The starting design was a 126-residue nanobody directed at a DUF3024 domain-containing protein from Chloroflexota.

Target sequence, possibly one domain of the protein: MNPTEYLIVIKTTIVANPIIASHQITRQRSSDYDAYIRVIASFIDNSRLEIMEYARITVEDDMELTRYSYHWMDSDNNLLIRWDNAEHYPDLPNFPYHLHDGDEKNVVPGEPMNISRVLDLIAERLEK

Starting nanobody: DVQLVESGGGLVQAGGSLRVSCAASGRTDIINYMGWFRQAPGKEREFVAAIDLLGGDTYYADSVKGRFTISRDSAKNTVYLQMNSLKPEDTAVYYCAASSNLGGSFVPPAELYDYWGQGTQVTVSS

Residues are numbered sequentially along each chain, not by an antibody scheme. All structures and changes in binding were computed, and none was checked by measurement.

The nanobody lay against a set of target strands and an adjoining loop. Its CDR1 touched target Arg38, Arg67 and Glu87, while CDR2 met target Arg27, Arg29, Tyr36, Tyr54 and Arg67. CDR3 reached target Arg38, Glu50, Met52 and Arg67 on the strands, and Ala86 and His88 in the loop. Each variant was built on, and compared with, the best design so far, called the baseline.

## Variant 1: all three loops

In D29E+D57V+F106L, the replaced Asp29 (CDR1) had made a backbone hydrogen bond to target Arg67, Asp57 (CDR2) a salt bridge to target Arg27, and Phe106 (CDR3) packing contacts with target Arg38 and Glu50. The predicted verdict was that binding worsened. No reliable pose emerged. Valine cannot keep the salt bridge, a plausible cost, but no edit was isolated.

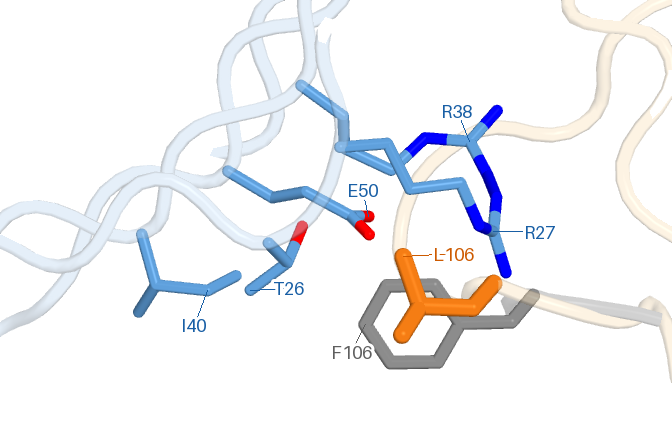
F106L near target Arg38 and Glu50, with the old side chain gray, the new one orange and target residues blue. Dashes in these pictures mark polar contacts in a single prediction; some don't hold up in repeat predictions, and the text doesn't count them.

## Variant 2: CDR2 and CDR3

G55W+D57W+S100T changed two CDR2 residues that held target Arg27, Gly55 by its backbone and Asp57 by charge, along with CDR3 Ser100, which hydrogen-bonded to target His88. By the model's reckoning, this variant was a weaker binder than the baseline. Its placement was uncertain. Two tryptophans may have crowded CDR2 while removing its salt bridge.

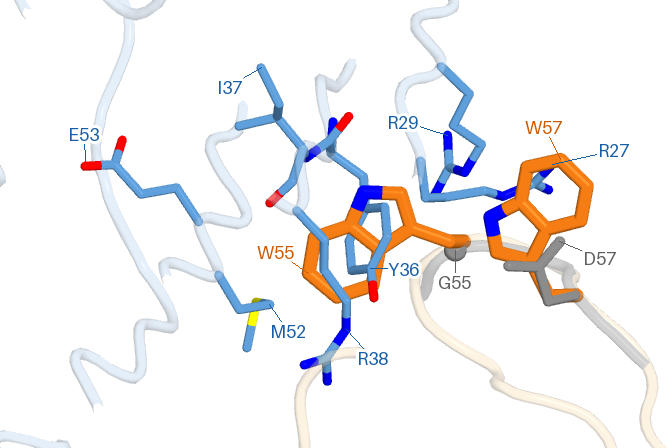
G55W+D57W overlaid on the baseline pose, near target Arg27, Arg29, Tyr36 and Arg38.

## Variant 3: position 105

S105H enlarged a CDR3 serine that only grazed target Glu50. The edit tended to leave predicted binding about where it was. The pose shifted, but histidine also just brushed Glu50, so it apparently added little. Serine was retained.

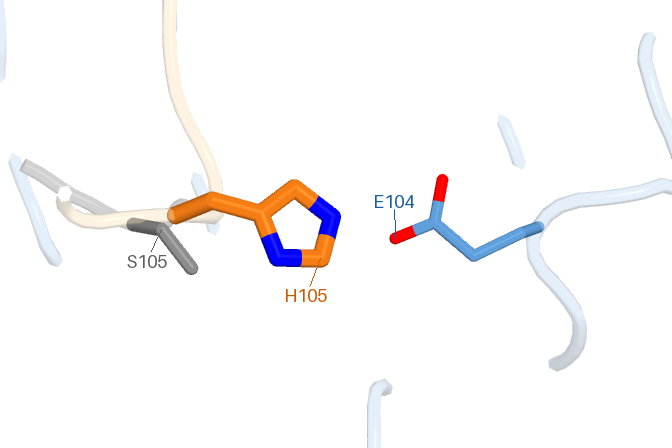
S105H shown with target Glu104.

## Variant 4: position 31

I31D put an acid in place of CDR1 Ile31, whose backbone hydrogen-bonded to target Arg67. Taken on its own, the edit appeared to disfavor modelled binding. The variant could not be placed with confidence. The contacts do not explain this, since aspartate could in principle keep a backbone bond.

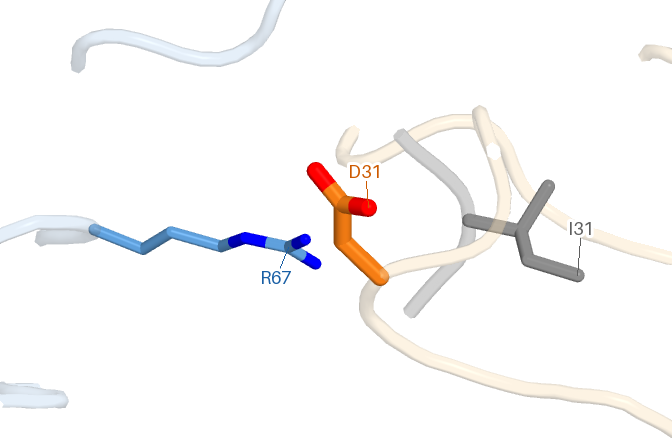
I31D overlaid on the baseline pose, beside target Arg67.

## Variant 5: position 54

L54P replaced CDR2 Leu54, which packed against target Tyr36, Tyr54 and Arg67 and made a backbone hydrogen bond to target Arg29. Under this edit, predicted binding was worse. No dependable pose remained. Proline is shorter and constrains the backbone, so it probably could not fill the space by the tyrosines as leucine did.

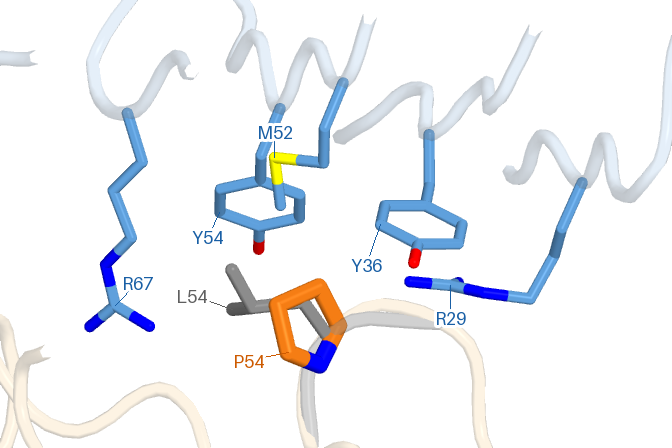
L54P among target Arg29, Tyr36, Met52, Tyr54 and Arg67.

## Variant 6: position 100

S100N lengthened the CDR3 serine that hydrogen-bonded to target His88. The computed verdict was improved binding. Asparagine rested against His88 and hydrogen-bonded to the backbone of target Glu87, suggesting that a somewhat larger side chain fitted this loop more closely. The variant became the baseline.

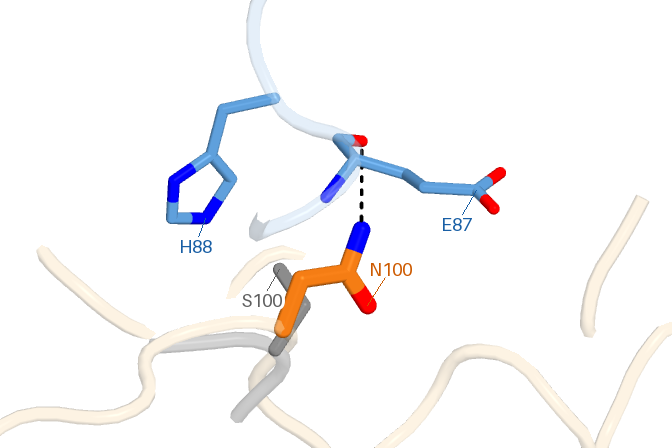
S100N beside target Glu87 and His88.

## Variant 7: position 103

G103D added a carboxylate at CDR3 Gly103, which had lightly touched target Arg38 and Ser69. The model rated this variant a stronger binder than the baseline. Aspartate formed a salt bridge with target Arg82 and a hydrogen bond to target His71, which probably outweighed its proximity to the like charges of target Glu50 and Glu104. Elsewhere, binder Ile31 and Asn32 recovered their original hydrogen bonds to target Arg67, while binder Asp52 lost a salt bridge to target Arg38. G103D was carried forward.

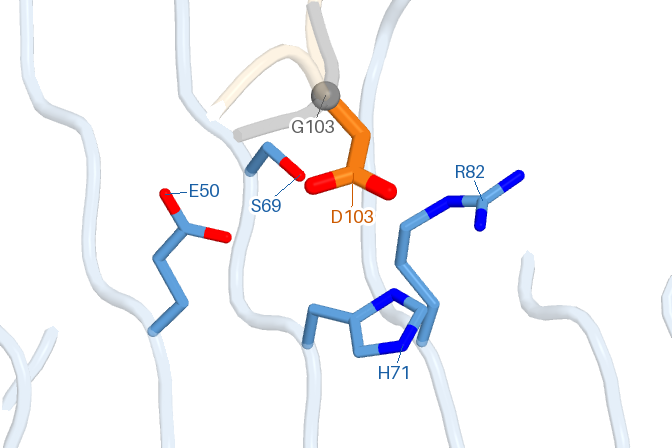
G103D among target Glu50, Ser69, His71 and Arg82.

## Variant 8: CDR2 and CDR3

L54R+N100Y+N101Q+D103N altered Leu54 at the target's tyrosines, Asn100 at target Glu87 and His88, Asn101 on the fringe of His88, and Asp103 at target Arg82. The combination tended to worsen predicted binding greatly. It yielded no trustworthy pose. It neutralized the partner of Arg82 and put a positive charge near target Arg29 and Arg67, either of which could have contributed.

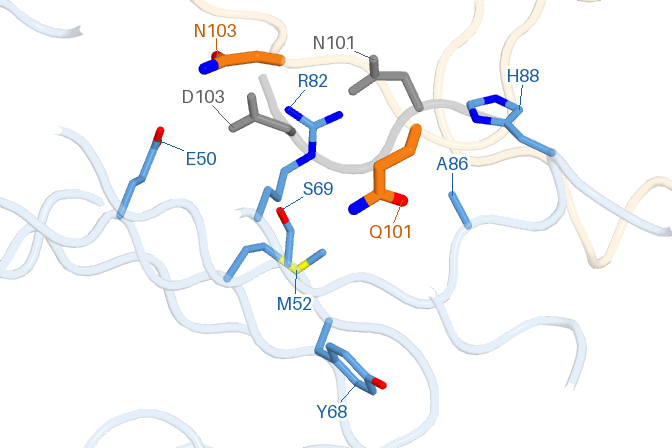
D103N+N101Q overlaid on the baseline pose, near target Glu50, Ser69, Arg82 and His88.

## Variant 9: position 102

L102V shortened CDR3 Leu102, which lay against target Met52, Arg67 and Ala86. By itself, the edit appeared to disfavor binding in the model. Valine kept Met52 and Ala86 but met target Ser69 and Asp84 in place of Arg67. Leucine's reach to the arginine was probably worth more than nonpolar contact with these two polar residues.

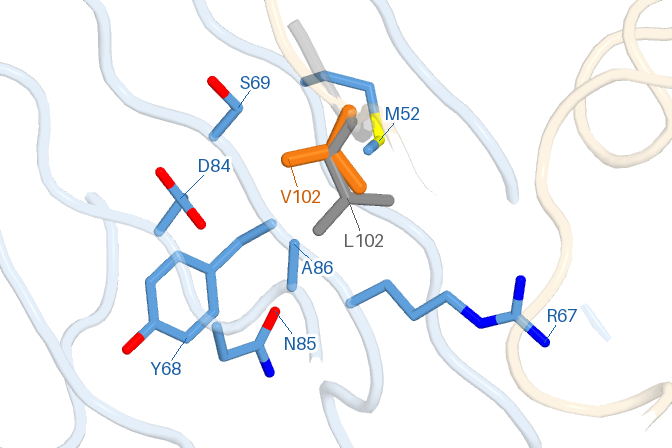
L102V among target Met52, Arg67, Ser69, Asp84 and Ala86.

## Variant 10: all three loops

I30R+G55D+G56D+D103H replaced Ile30, which packed against target Glu87, Gly55 and Gly56, which respectively bonded to and skimmed target Arg27, and Asp103, the partner of target Arg82. Under these edits, computed binding was far worse. The pose was unresolved. Losing the acid at 103 or the flexibility of two CDR2 glycines may have been responsible.

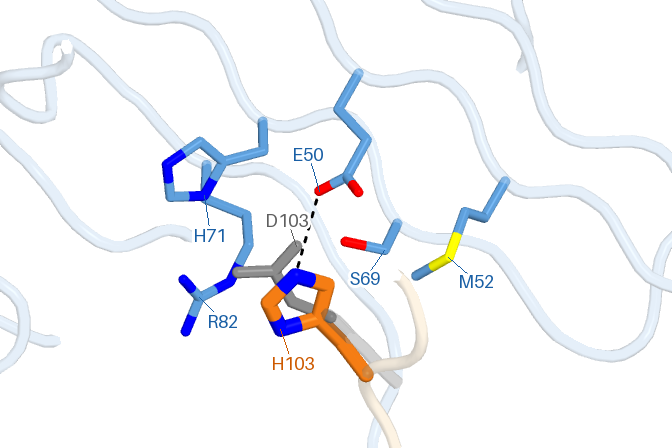
D103H near target Glu50, Ser69, His71 and Arg82.

## Variant 11: CDR3

N100S+N101D+D103L changed the two asparagines next to target His88 and the aspartate bonded to target His71 and Arg82. The predicted verdict was much poorer binding. No convincing placement was found. The variant undid S100N and offered Arg82 a nonpolar side chain, both likely costs, although their shares are unknown.

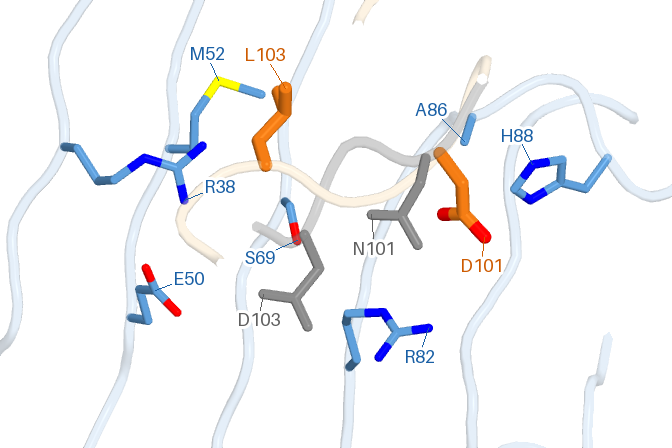
D103L+N101D overlaid on the baseline pose, near target Glu50, Ser69, Arg82 and His88.

## Variant 12: position 32

N32Y placed an aromatic ring at CDR1 Asn32, which hydrogen-bonded to target Arg67. By the model's reckoning, this variant was a far weaker binder than the baseline. It had no reliable pose. With the surrounding residues unchanged, the ring may have disrupted that bond without finding room to pack.

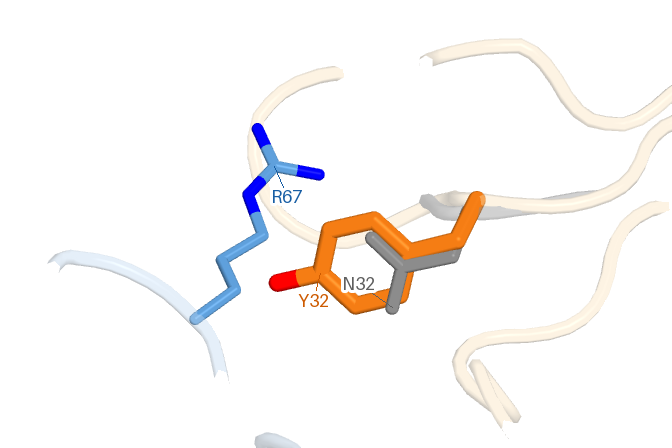
N32Y overlaid on the baseline pose, beside target Arg67.

## Variant 13: position 54

L54V removed one carbon from the CDR2 leucine lying against target Tyr36, Tyr54 and Arg67. This edit tended to worsen predicted binding sharply. The complex could not be modelled confidently. Together with L54P, this suggested that nonpolar character was insufficient and that leucine's length and shape mattered.

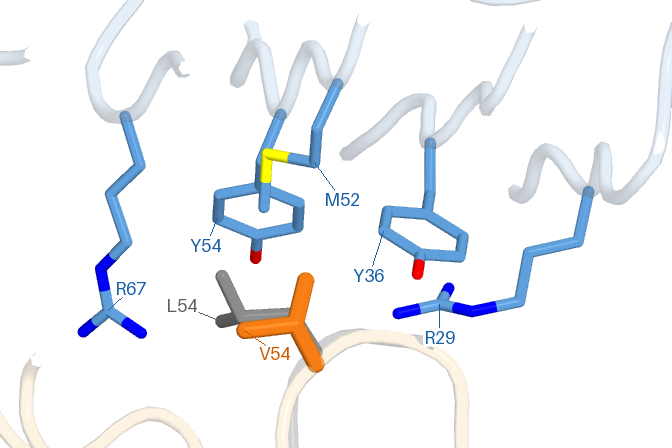
L54V among target Arg29, Tyr36, Met52, Tyr54 and Arg67.

## Variant 14: position 27

R27F removed the charge of the binder's CDR1 Arg27, which formed a salt bridge with target Glu87. Taken alone, the edit appeared to disfavor computed binding strongly. No settled pose resulted. The bridge may have steadied this particular arrangement, or an exposed phenyl ring may have disturbed CDR1.

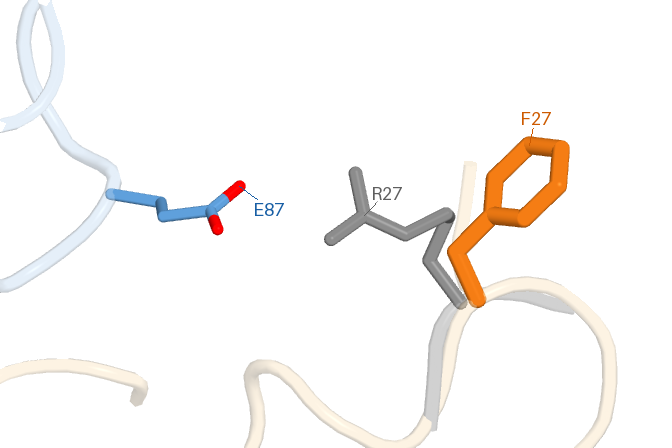
R27F overlaid on the baseline pose, beside target Glu87.

## Variant 15: all three loops

N32W+G55S+D57N+G104D replaced Asn32, bonded to target Arg67, Gly55 and Asp57, both holding target Arg27, and CDR3 Gly104, marginally touching target Arg38 and Glu50. Under these edits, predicted binding was worse. The nanobody adopted a different pose, with its Trp32 against target Tyr36, Met52, Tyr54 and Arg67 and hydrogen-bonded to Tyr36, and its Asp104 paired with target Arg29. Binder Ser55 and Asn57 made no lasting contact, so the new interactions apparently did not repay the lost CDR2 grip.

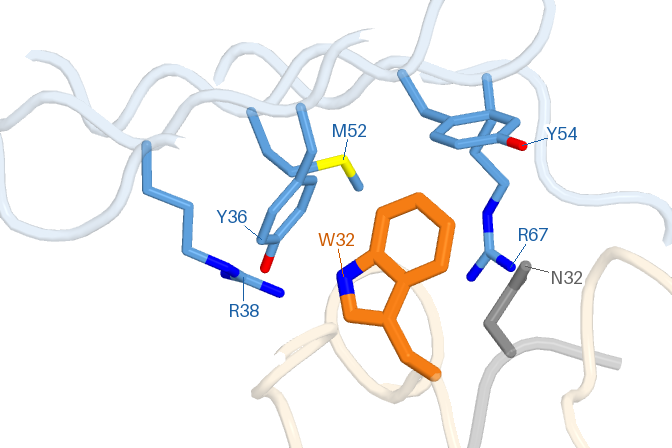
N32W among target Tyr36, Arg38, Met52, Tyr54 and Arg67.

## Variant 16: CDR3

N101S+S105H+F106R+E111G changed four peripheral residues. Asn101 grazed target His88, Ser105 grazed target Arg38 and Glu50, and Phe106 and Glu111 had no consistent contact in this baseline. The computed verdict was improved binding. Binder His105 hydrogen-bonded to target Glu50 and packed against target His71, and binder Asp52 regained its salt bridge with target Arg38. Ser101 remained marginal, and Arg106 and Gly111 made no stable contact. Because S105H alone had been neutral on the starting design, any benefit from it probably depended on other edits. All four were kept.

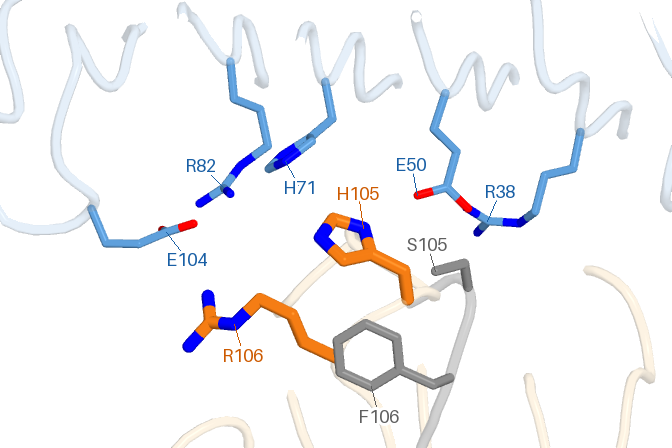
S105H+F106R near target Arg38, Glu50, His71 and Arg82.

## Variant 17: CDR1 and CDR3

N32Y+Y33F+N100V replaced three hydrogen-bonding residues: Asn32 at target Arg67, Tyr33 at target Arg38, and Asn100 at the backbone of target Glu87. The model rated this variant a stronger binder than the baseline. The pose shifted, with binder Tyr32 against target Tyr54 and Arg67, Val100 against target His88, and Phe33 only brushing target Arg38. That arginine gained a salt bridge from binder Asp57 and a hydrogen bond from binder Tyr59, and binder Leu102 reached target Tyr68. Binder Arg27 and Ile30 left target Glu87, and binder Asp29 lost its bond to Arg67.

N32Y alone had been strongly unfavorable in the predictions, so the accompanying edits or the remodelled CDR3 probably allowed a pose that accommodated the ring. All three edits were retained.

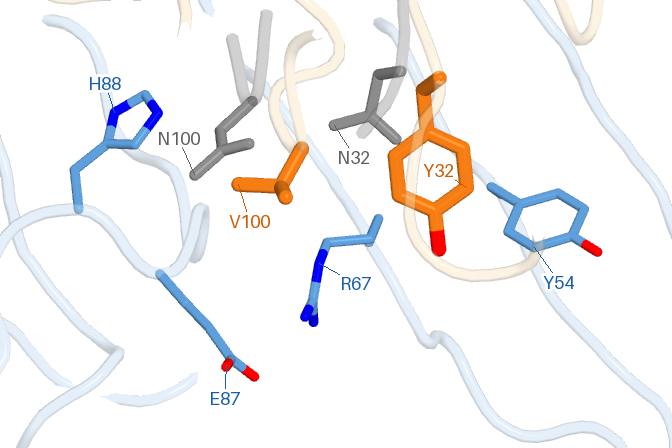
N100V+N32Y shown with target Tyr54, Arg67, Glu87 and His88.

## The resulting design

Variant 17 was the best design overall, with a confidently modelled interface and far better predicted binding than the start. It carried N32Y+Y33F+S100V+N101S+G103D+S105H+F106R+E111G.

Final sequence: DVQLVESGGGLVQAGGSLRVSCAASGRTDIIYFMGWFRQAPGKEREFVAAIDLLGGDTYYADSVKGRFTISRDSAKNTVYLQMNSLKPEDTAVYYCAASVSLDGHRVPPAGLYDYWGQGTQVTVSS

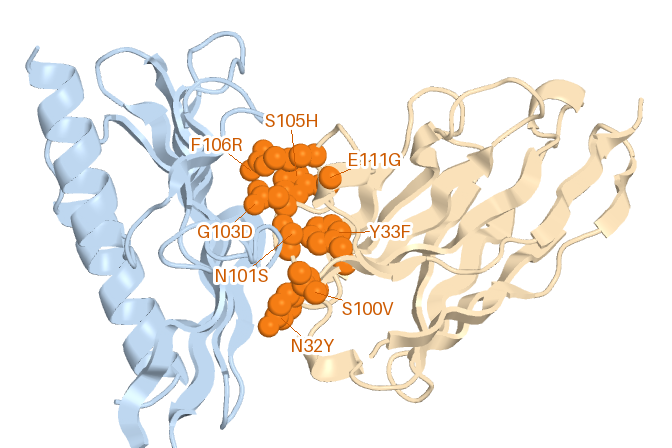
The final complex, with the target pale blue, the binder pale orange and side chains that differ from the start as orange spheres.

## What the predictions favor

The predictions favored two leucines on the target's strands: binder Leu54 against target Tyr36 and Tyr54, and binder Leu102 against target Met52, Arg67 and Tyr68. Shortening either reduced predicted binding.

They also favored acids facing the target's arginines. Binder Asp103 paired with target Arg82, despite lying near target Asp84, and gave a predicted gain on its own. Binder Asp57 bridged target Arg27 and Arg38, while binder Asp52 engaged target Arg38 and Tyr36. Every variant that replaced Asp57, Asp103 or Gly55, whose backbone bonded to target Arg27, fared worse, though always alongside other edits.

Target Glu50 accepted polar and basic partners, finally a hydrogen bond from binder His105 and a salt bridge from binder Arg106, which also bonded to target His71. Target His88 was held by a hydrogen bond from binder Asp114 and by a medium-sized side chain at binder position 100, asparagine or valine.

CDR1 depended most on context. Tyr32 was favored only in combination, and the salt bridge from binder Arg27 to target Glu87 disappeared in the final pose even though R27F had been costly earlier. The predictions argued against isolated changes at binder positions 27, 31 and 32 of the kinds tried, against trimming the leucines, and against giving up the acids that meet the target's arginines.